# Fitting a nanobody to an IS200/IS605 family transposase

The site on this bacterial IS200/IS605 family transposase posed a problem of mixed chemistry. Its strands placed histidines and glutamates among hydrophobic side chains, and a neighbouring helical stretch was likewise part oily and part polar. A binder had to cover the nonpolar surface without stranding polar groups away from water.

Target sequence: MKYSNDKGSHSIYNLQFHYVACVKYRRKVLTETVSARLKEINLSVAAEVGATIIEQETDRDHIHILFSAKPQIQLSKFINSLKSVSARLLFREFPELKEKLWGGAFWSPSYFLASTGQVTLDVLKRYVENQNAKNL

Starting nanobody (VHH): DVQLVESGGGLVQAGGSLRLSCAASGFSFRISIMYWGRQAPGKGREWVSGIIGGSGDTAYASSVKGRFTISRDNAKNTLYLQMNNLKPEDTALYYCAKIDLSSRGVSYWGQGTQVTVSS

The predicted pose of the binder on its target:
Amino acid sequence: MKYSNDKGSHSIYNLQFHYVACVKYRRKVLTETVSARLKEINLSVAAEVGATIIEQETDRDHIHILFSAKPQIQLSKFINSLKSVSARLLFREFPELKEKLWGGAFWSPSYFLASTGQVTLDVLKRYVENQNAKNL
Amino acid sequence: DVQLVESGGGLVQAGGSLRLSCAASGFSFRISIMYWGRQAPGKGREWVSGIIGGSGDTAYASSVKGRFTISRDNAKNTLYLQMNNLKPEDTALYYCAKIDLSSRGVSYWGQGTQVTVSS
């Protein structure tokens, strides 16, 4: 391995990921104000671990984040922090949310995470095959 | 509300070219995962080509690789399919689609645009 003093600023070191998390029970709690605060919290969590958020989009009951990170970052730890920190702070700052999420969980336990390269071959093919069975 | 409107189809002779467009609205286009599919008469839908938000990585079905090129313009919220060296077997209704990762990968489809390739 040549050392790669020739490595470009981002092309070899960073991978990009799609992350999607849904609010527990698909409750539509991500109002404009809650979403703005959620996005701020996520930026802080990403900064702590050296991940870069490229884009965040909310739609009432879920968030979709495109982020980049170096290969050595522990992705499961980062995702756990995104979910736990945001849930704790949002419940504290917006106590009315506990009325809609009275089981104490903000996020659904499952989430989508894949690198952009991992989505190309098998994921797209599966989505089309599943849609042919359902959306005819 | 997700809206996808395809255009650019038509009748073309074999060996010809067409460029399909898909105008998109109601979602964050730049981050989205999108694809073109097609459906020939009496057949199921076939995946043609996809493009991934962020990276811009693309993929193609083997039947169109080397002849078709997917691209997008984030400023115009428009997905494209450049189709070269068209064959009669490319005759189909072509759809653009957006994958909704939050809904177990359900796709939203437009109405489609007809491509007919004569020999």

Every structure and binding effect here was computed, not measured. Residues are numbered sequentially along each chain rather than by an antibody scheme. Each mutant of the nanobody was made from, and compared with, the incumbent, meaning the best design up to that point.

## The binding loops and the target's strands

The first mutation, S102->W, replaced a CDR3 serine that hydrogen-bonded to target R26 through both backbone and side chain and rested against target H62. The mutant scored below the starting design. The tryptophan lay against target V20, A21, C22, S108, S110 and Y111, but this broader contact apparently did not repay the lost hydrogen bonds.

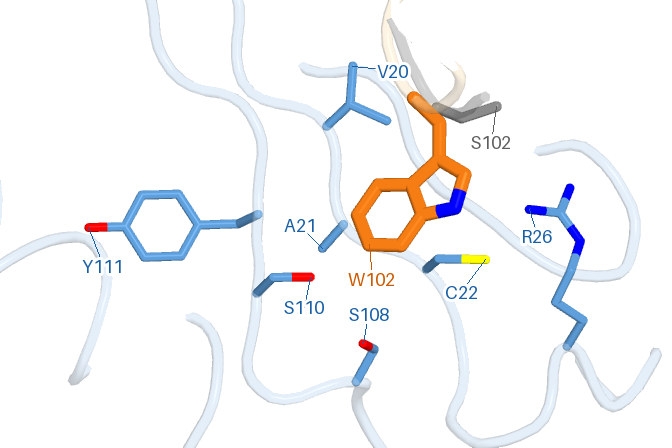
S102->W is shown with the old side chain in gray, the new one in orange, and target residues including V20, C22, R26 and Y111 in blue. Here and below, any dashes link polar atoms that lie close in one sampled model; the description keeps to bonds found in a majority of the models.

In S28->H/I99->H, histidines replaced a CDR1 serine touching target E57 and a CDR3 isoleucine touching target Y127. The result was a predicted loss. The mutant could not be placed reliably on the target, so no contacts were available to show which histidine was responsible.

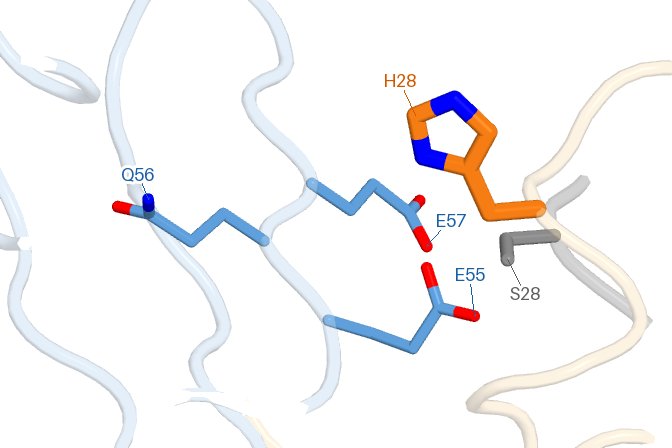
S28->H is shown beside target E55, Q56 and E57.

F27->L/G54->T altered two marginal positions: binder F27 grazed target E57, and binder G54 grazed target Q16 and L66. The mutant scored level with the incumbent and was not kept. The leucine stayed marginal, while the threonine settled against target L66. The pose shifted, adding a salt bridge from binder D1 to target R60 and bringing binder I33 and I99 against target L124, all without net benefit.

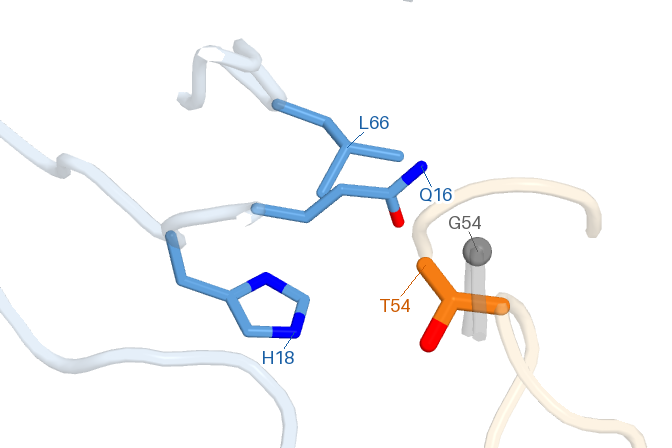
G54->T is shown with target Q16, H18 and L66.

I31->F put an aromatic ring in place of the CDR1 isoleucine nestled among target E55, H64, I65 and L66. This mutant was expected to be a weaker binder. It had no dependable pose, possibly because a rigid ring was too bulky for that space.

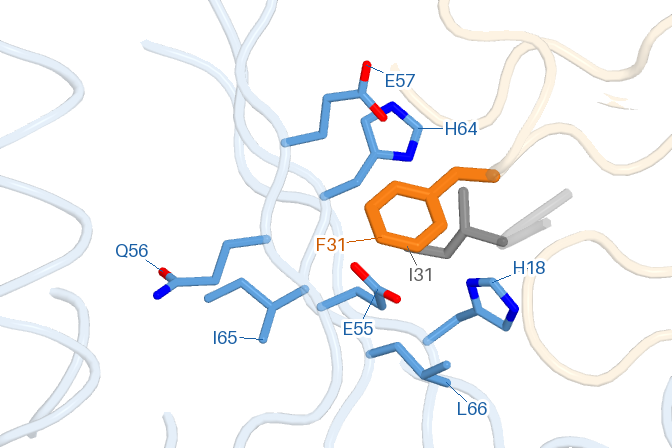
I31->F is shown among target residues including E55, H64, I65 and L66.

T58->I/L101->H changed a CDR2 threonine with no steady target contact and a CDR3 leucine lying against target V20, F112 and Y127. A large predicted loss followed, and the binding geometry became uncertain. A polar imidazole probably suited that hydrophobic patch poorly, although the two mutations were not separated.

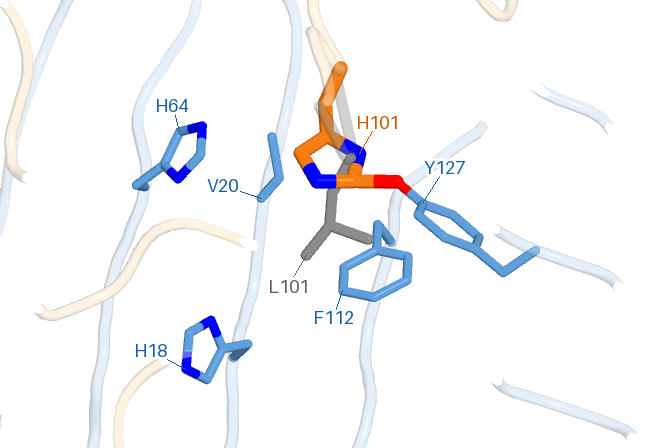
L101->H is shown with target H18, V20, H64, F112 and Y127.

I31->Y again replaced the isoleucine that met target E55, H64, I65 and L66. The mutant scored far below the incumbent and yielded no trustworthy pose. Together with the phenylalanine result, this suggested a limit on size or shape, perhaps aggravated by a hydroxyl group needing a partner.

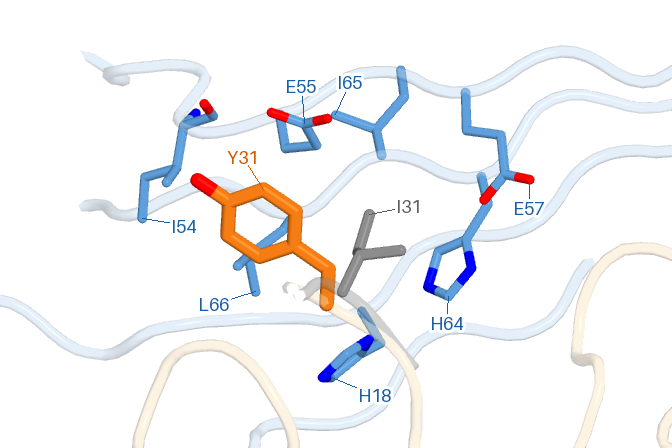
I31->Y is laid onto the earlier design's pose, near target E55, E57, H64 and L66.

## The rim of the site and the helical face

R30->Y/S55->R replaced a CDR1 arginine that formed a salt bridge with target E55 and a CDR2 serine whose backbone hydrogen-bonded to target Q16. The mutant was expected to be a stronger binder and became the incumbent. The tyrosine only brushed target I54, E55 and L66. The new arginine kept the backbone bond, lay along target Q16 and hydrogen-bonded to target Y13. Its reach offered a plausible explanation, but neither mutation was tested alone.

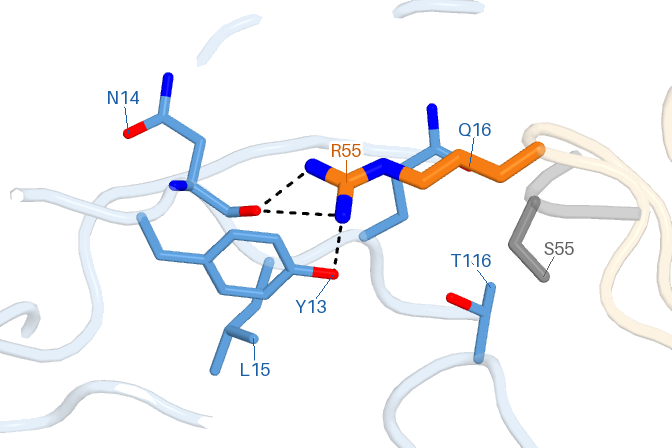
S55->R is shown with target Y13, N14, L15, Q16 and T116.

R55->T/S102->N exchanged that arginine, with its bonds to target Y13 and Q16, and the serine contacting target R26 and H62. The predicted loss was large. The threonine held target Q16 and touched T116 but made no bond to Y13, while the asparagine bonded to target H62 instead of R26. Binder W47 gained contact with target V128. Either missing polar link, or both, could have accounted for the decline.

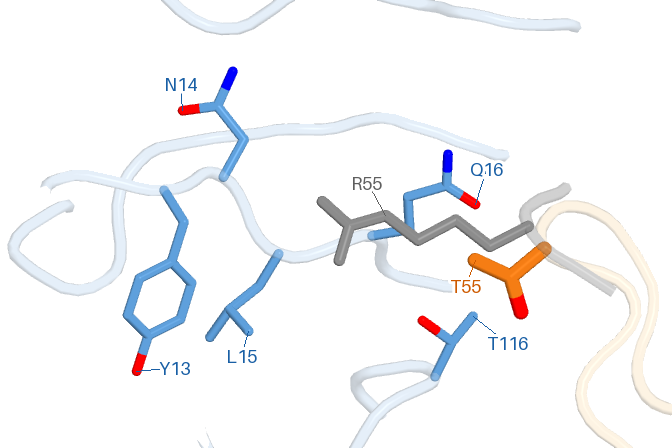
R55->T is shown near target Y13, Q16 and T116.

R104->M changed a CDR3 arginine that engaged target Y127 through a backbone hydrogen bond. This mutant scored above the incumbent and replaced it. Methionine preserved the bond and added side-chain contact with target F112 and Y127. A flexible, nonpolar chain probably suited these aromatic rings better than the charged one had, and here the gain belonged to a single mutation.

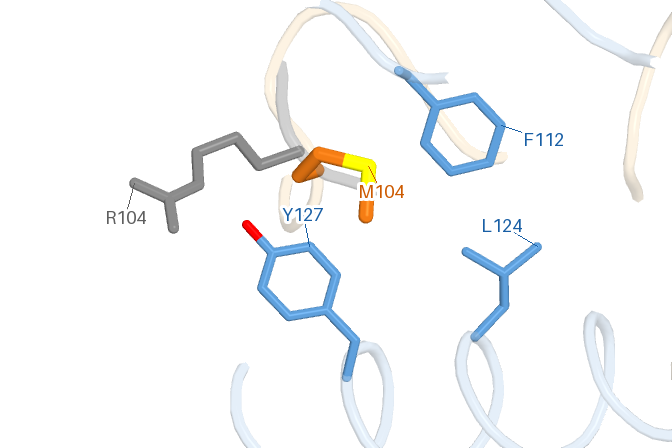
R104->M is shown with target F112, L124 and Y127.

In I52->E/G105->T, the outgoing CDR2 isoleucine had touched target H18, T116, T120 and L121, and the CDR3 glycine had skimmed target Y127 and Q131. The pair brought a predicted loss. Glutamate met target T116, G117 and T120 and bonded to the G117 backbone, whereas threonine found no steady partner. Although some packing improved elsewhere, binder G53 lost its backbone bond to target H18 and binder I99 left target V128. These mixed changes did not single out a cause.

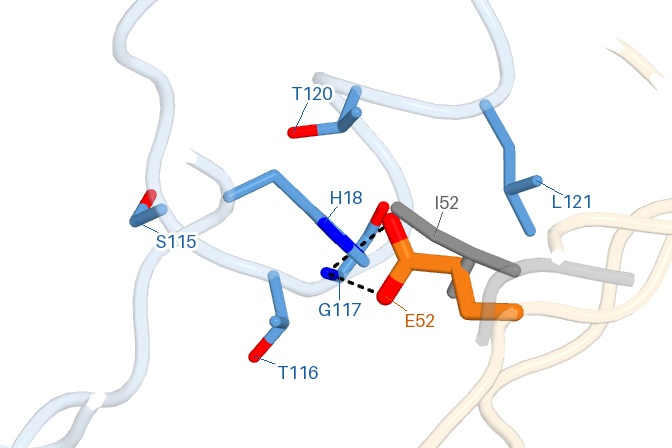
I52->E is shown near target H18, T116, G117, T120 and L121.

D57->Q/S107->N replaced a CDR2 aspartate bonded to the backbone of target G117 and a CDR3 serine in faint contact with target V128. The mutant was expected to be a much weaker binder. No reliable complex emerged, leaving the reason unresolved.

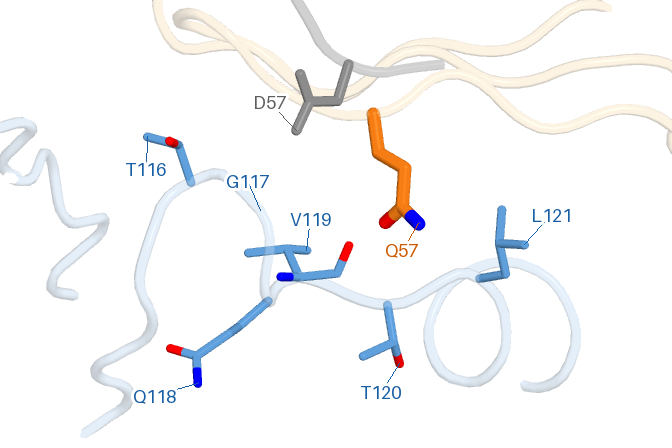
D57->Q is shown beside the target stretch from T116 to L121.

Y30->R/Y35->R substituted two CDR1 tyrosines, which in the incumbent rested on target L66 and V128, respectively. It scored far below the incumbent and could not be positioned with confidence. Because the starting design had accommodated arginine at binder position 30, a charge beside the target valine was the likelier cause, though this was not isolated.

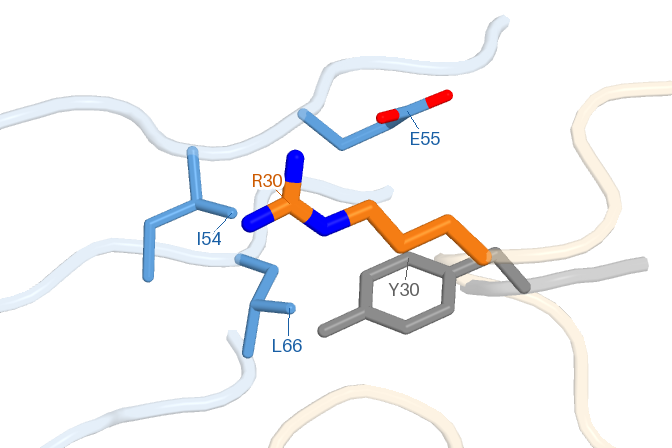
Y30->R is shown with target I54, E55 and L66.

S103->M lengthened a CDR3 residue that scarcely reached target R26 and Y127. Predicted binding was essentially unchanged, and the incumbent stayed. Methionine merely grazed target R26, suggesting that the added hydrophobic chain had little surface to cover.

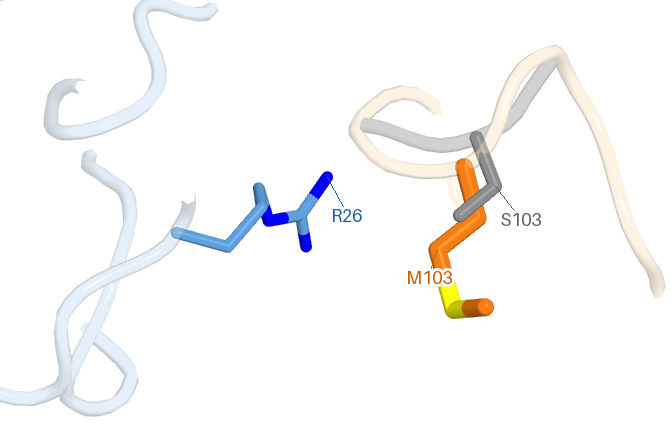
S103->M is shown beside target R26.

## The glutamate edge and the histidine-bearing strands

S28->R replaced a serine that, in the incumbent, hydrogen-bonded to target E55 and met target E57 through packing and a backbone bond. The outcome was a large predicted loss. Arginine still touched target E57 but made neither bond. Elsewhere, binder R55 gained a bond to target T116, and binder M104 lost its packing against target Y127. The fit of a small hydroxyl group seemed to matter more than a charge opposite to the glutamates.

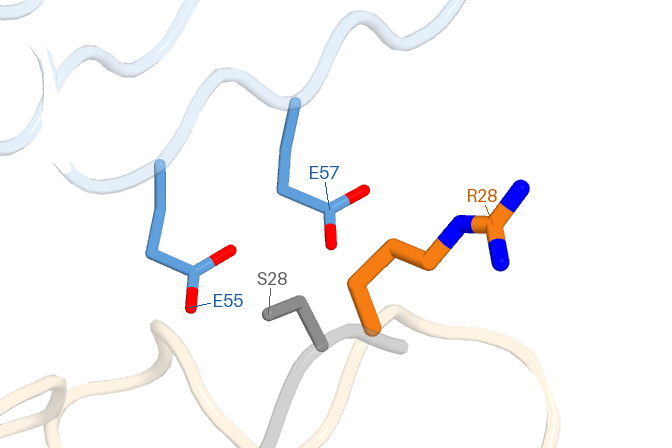
S28->R is shown with target E55 and E57.

I52->L/D57->Q changed the isoleucine contacting target H18, T116, T120 and L121 and the aspartate bonded to target G117. This mutant scored far below the incumbent. Leucine retained only target T116 and L121, while glutamine preserved the aspartate's contacts. Binder Y30 and I33 gained packing on target I54 and H18, respectively, but binder G53 lost its bond to that histidine. Altered branching or the missing charge may have mattered, though the contacts did not explain so large a fall.

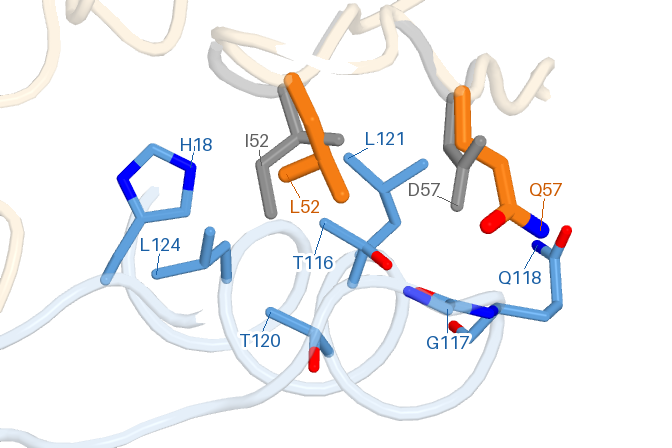
I52->L/D57->Q is shown near target H18, T116, G117, T120 and L121.

S28->R/I31->Y combined two earlier mutations, replacing the serine bonded to target E55 and E57 and the isoleucine set against target E55, H64, I65 and L66. A much weaker binder was predicted, with no well-defined pose. Each mutation had been costly alone, and there was no sign that either rescued the other.

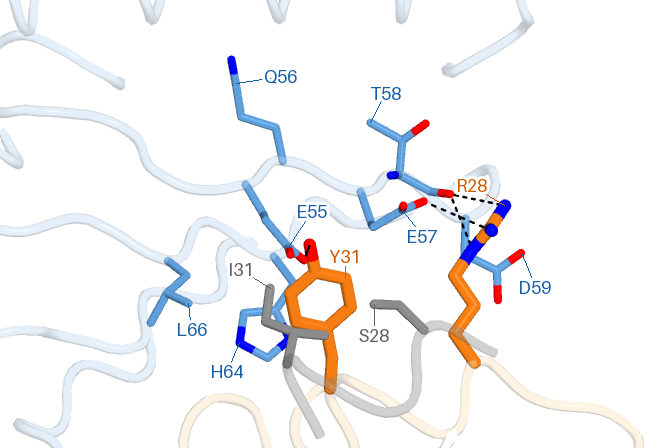
S28->R/I31->Y is shown near target E55, E57, H64 and L66.

I31->L/I52->D replaced two isoleucines, the first against target E55, H64, I65 and L66, the second against target H18, T116, T120 and L121. The pair gave a predicted gain and was carried forward. Leucine traded target I65 for E57. Aspartate hydrogen-bonded to target H18 and the G117 backbone while still touching T116 and L121.

The surrounding network also changed. Binder G53, R55 and D57 lost their respective bonds to target H18, Q16 and G117. Binder I33 and L101 gained contact with target H18, and framework R45 formed a backbone bond to target N132. Aspartate may have bridged two polar partners in a way the longer glutamate had not, but its contribution could not be separated from the leucine's.

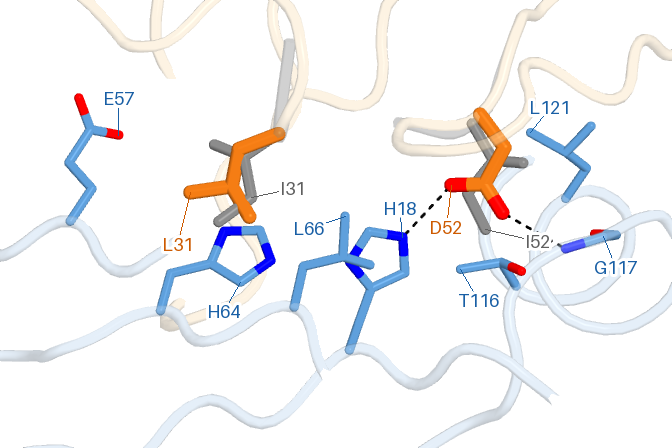
I31->L/I52->D is shown with target H18, E57, H64, L66, T116, G117 and L121.

Y35->N/L101->Y exchanged the tyrosine on target V128 and the leucine now surrounded by target H18, V20, H64, F112 and L124. The mutant scored far below the incumbent, and its placement was uncertain. Asparagine may have left the valine uncovered, or tyrosine may have crowded the leucine's niche.

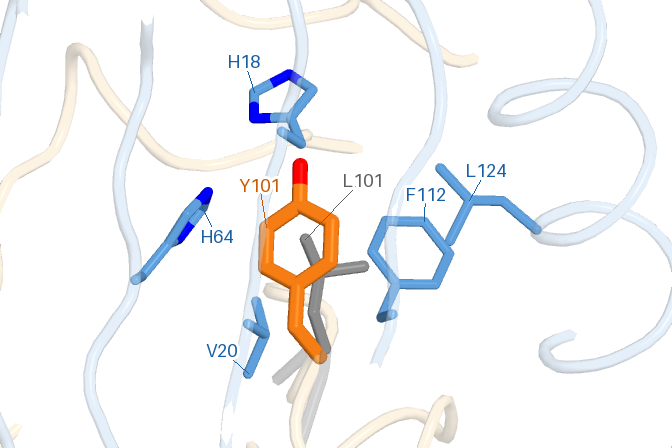
L101->Y is shown among target H18, V20, H64, F112 and L124.

## The whole interface

The best design carried R30->Y/I31->L/I52->D/S55->R/R104->M and was expected to be a much stronger binder than the starting nanobody. Its interface was predicted with confidence.

Final sequence: DVQLVESGGGLVQAGGSLRLSCAASGFSFYLSIMYWGRQAPGKGREWVSGIDGGRGDTAYASSVKGRFTISRDNAKNTLYLQMNNLKPEDTALYYCAKIDLSSMGVSYWGQGTQVTVSS

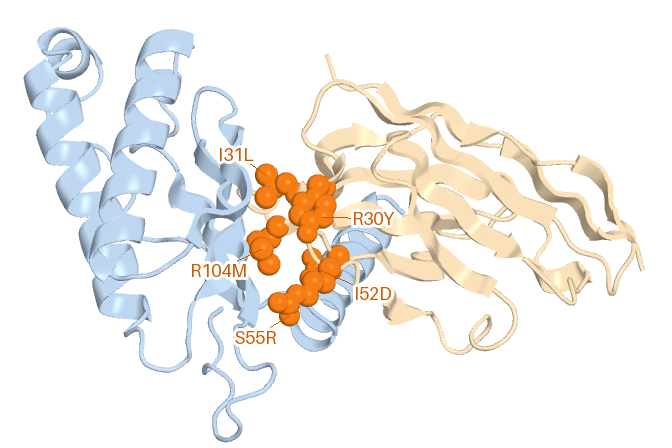
The final complex is shown with the target in pale blue, the binder in pale orange, and side chains that differ from the start as orange spheres.

The predictions favored nonpolar, nonaromatic side chains at three packing positions: binder L31 against target H64 and L66, binder L101 against target V20 and F112, and binder M104 against target F112, L124 and Y127. Binder I33, Y35, W47 and I99 covered more of the target helix around L124 and V128.

For hydrogen bonding, they favored short polar residues: binder S28 at target E55 and E57, binder S102 at target R26, and binder D52 at target H18 and G117. Support for binder D52 came only together with L31, just as support for binder Y30 and R55 at the rim came only as a pair.

They disfavored aromatic rings at binder position 31, arginine at 28 and tryptophan at 102. Less directly, the double mutants argued against histidine or tyrosine at 101, arginine or asparagine at 35, and glutamine at 57. Overall, the modelled site rewarded side chains of matching size and polarity more than it rewarded additional contacts.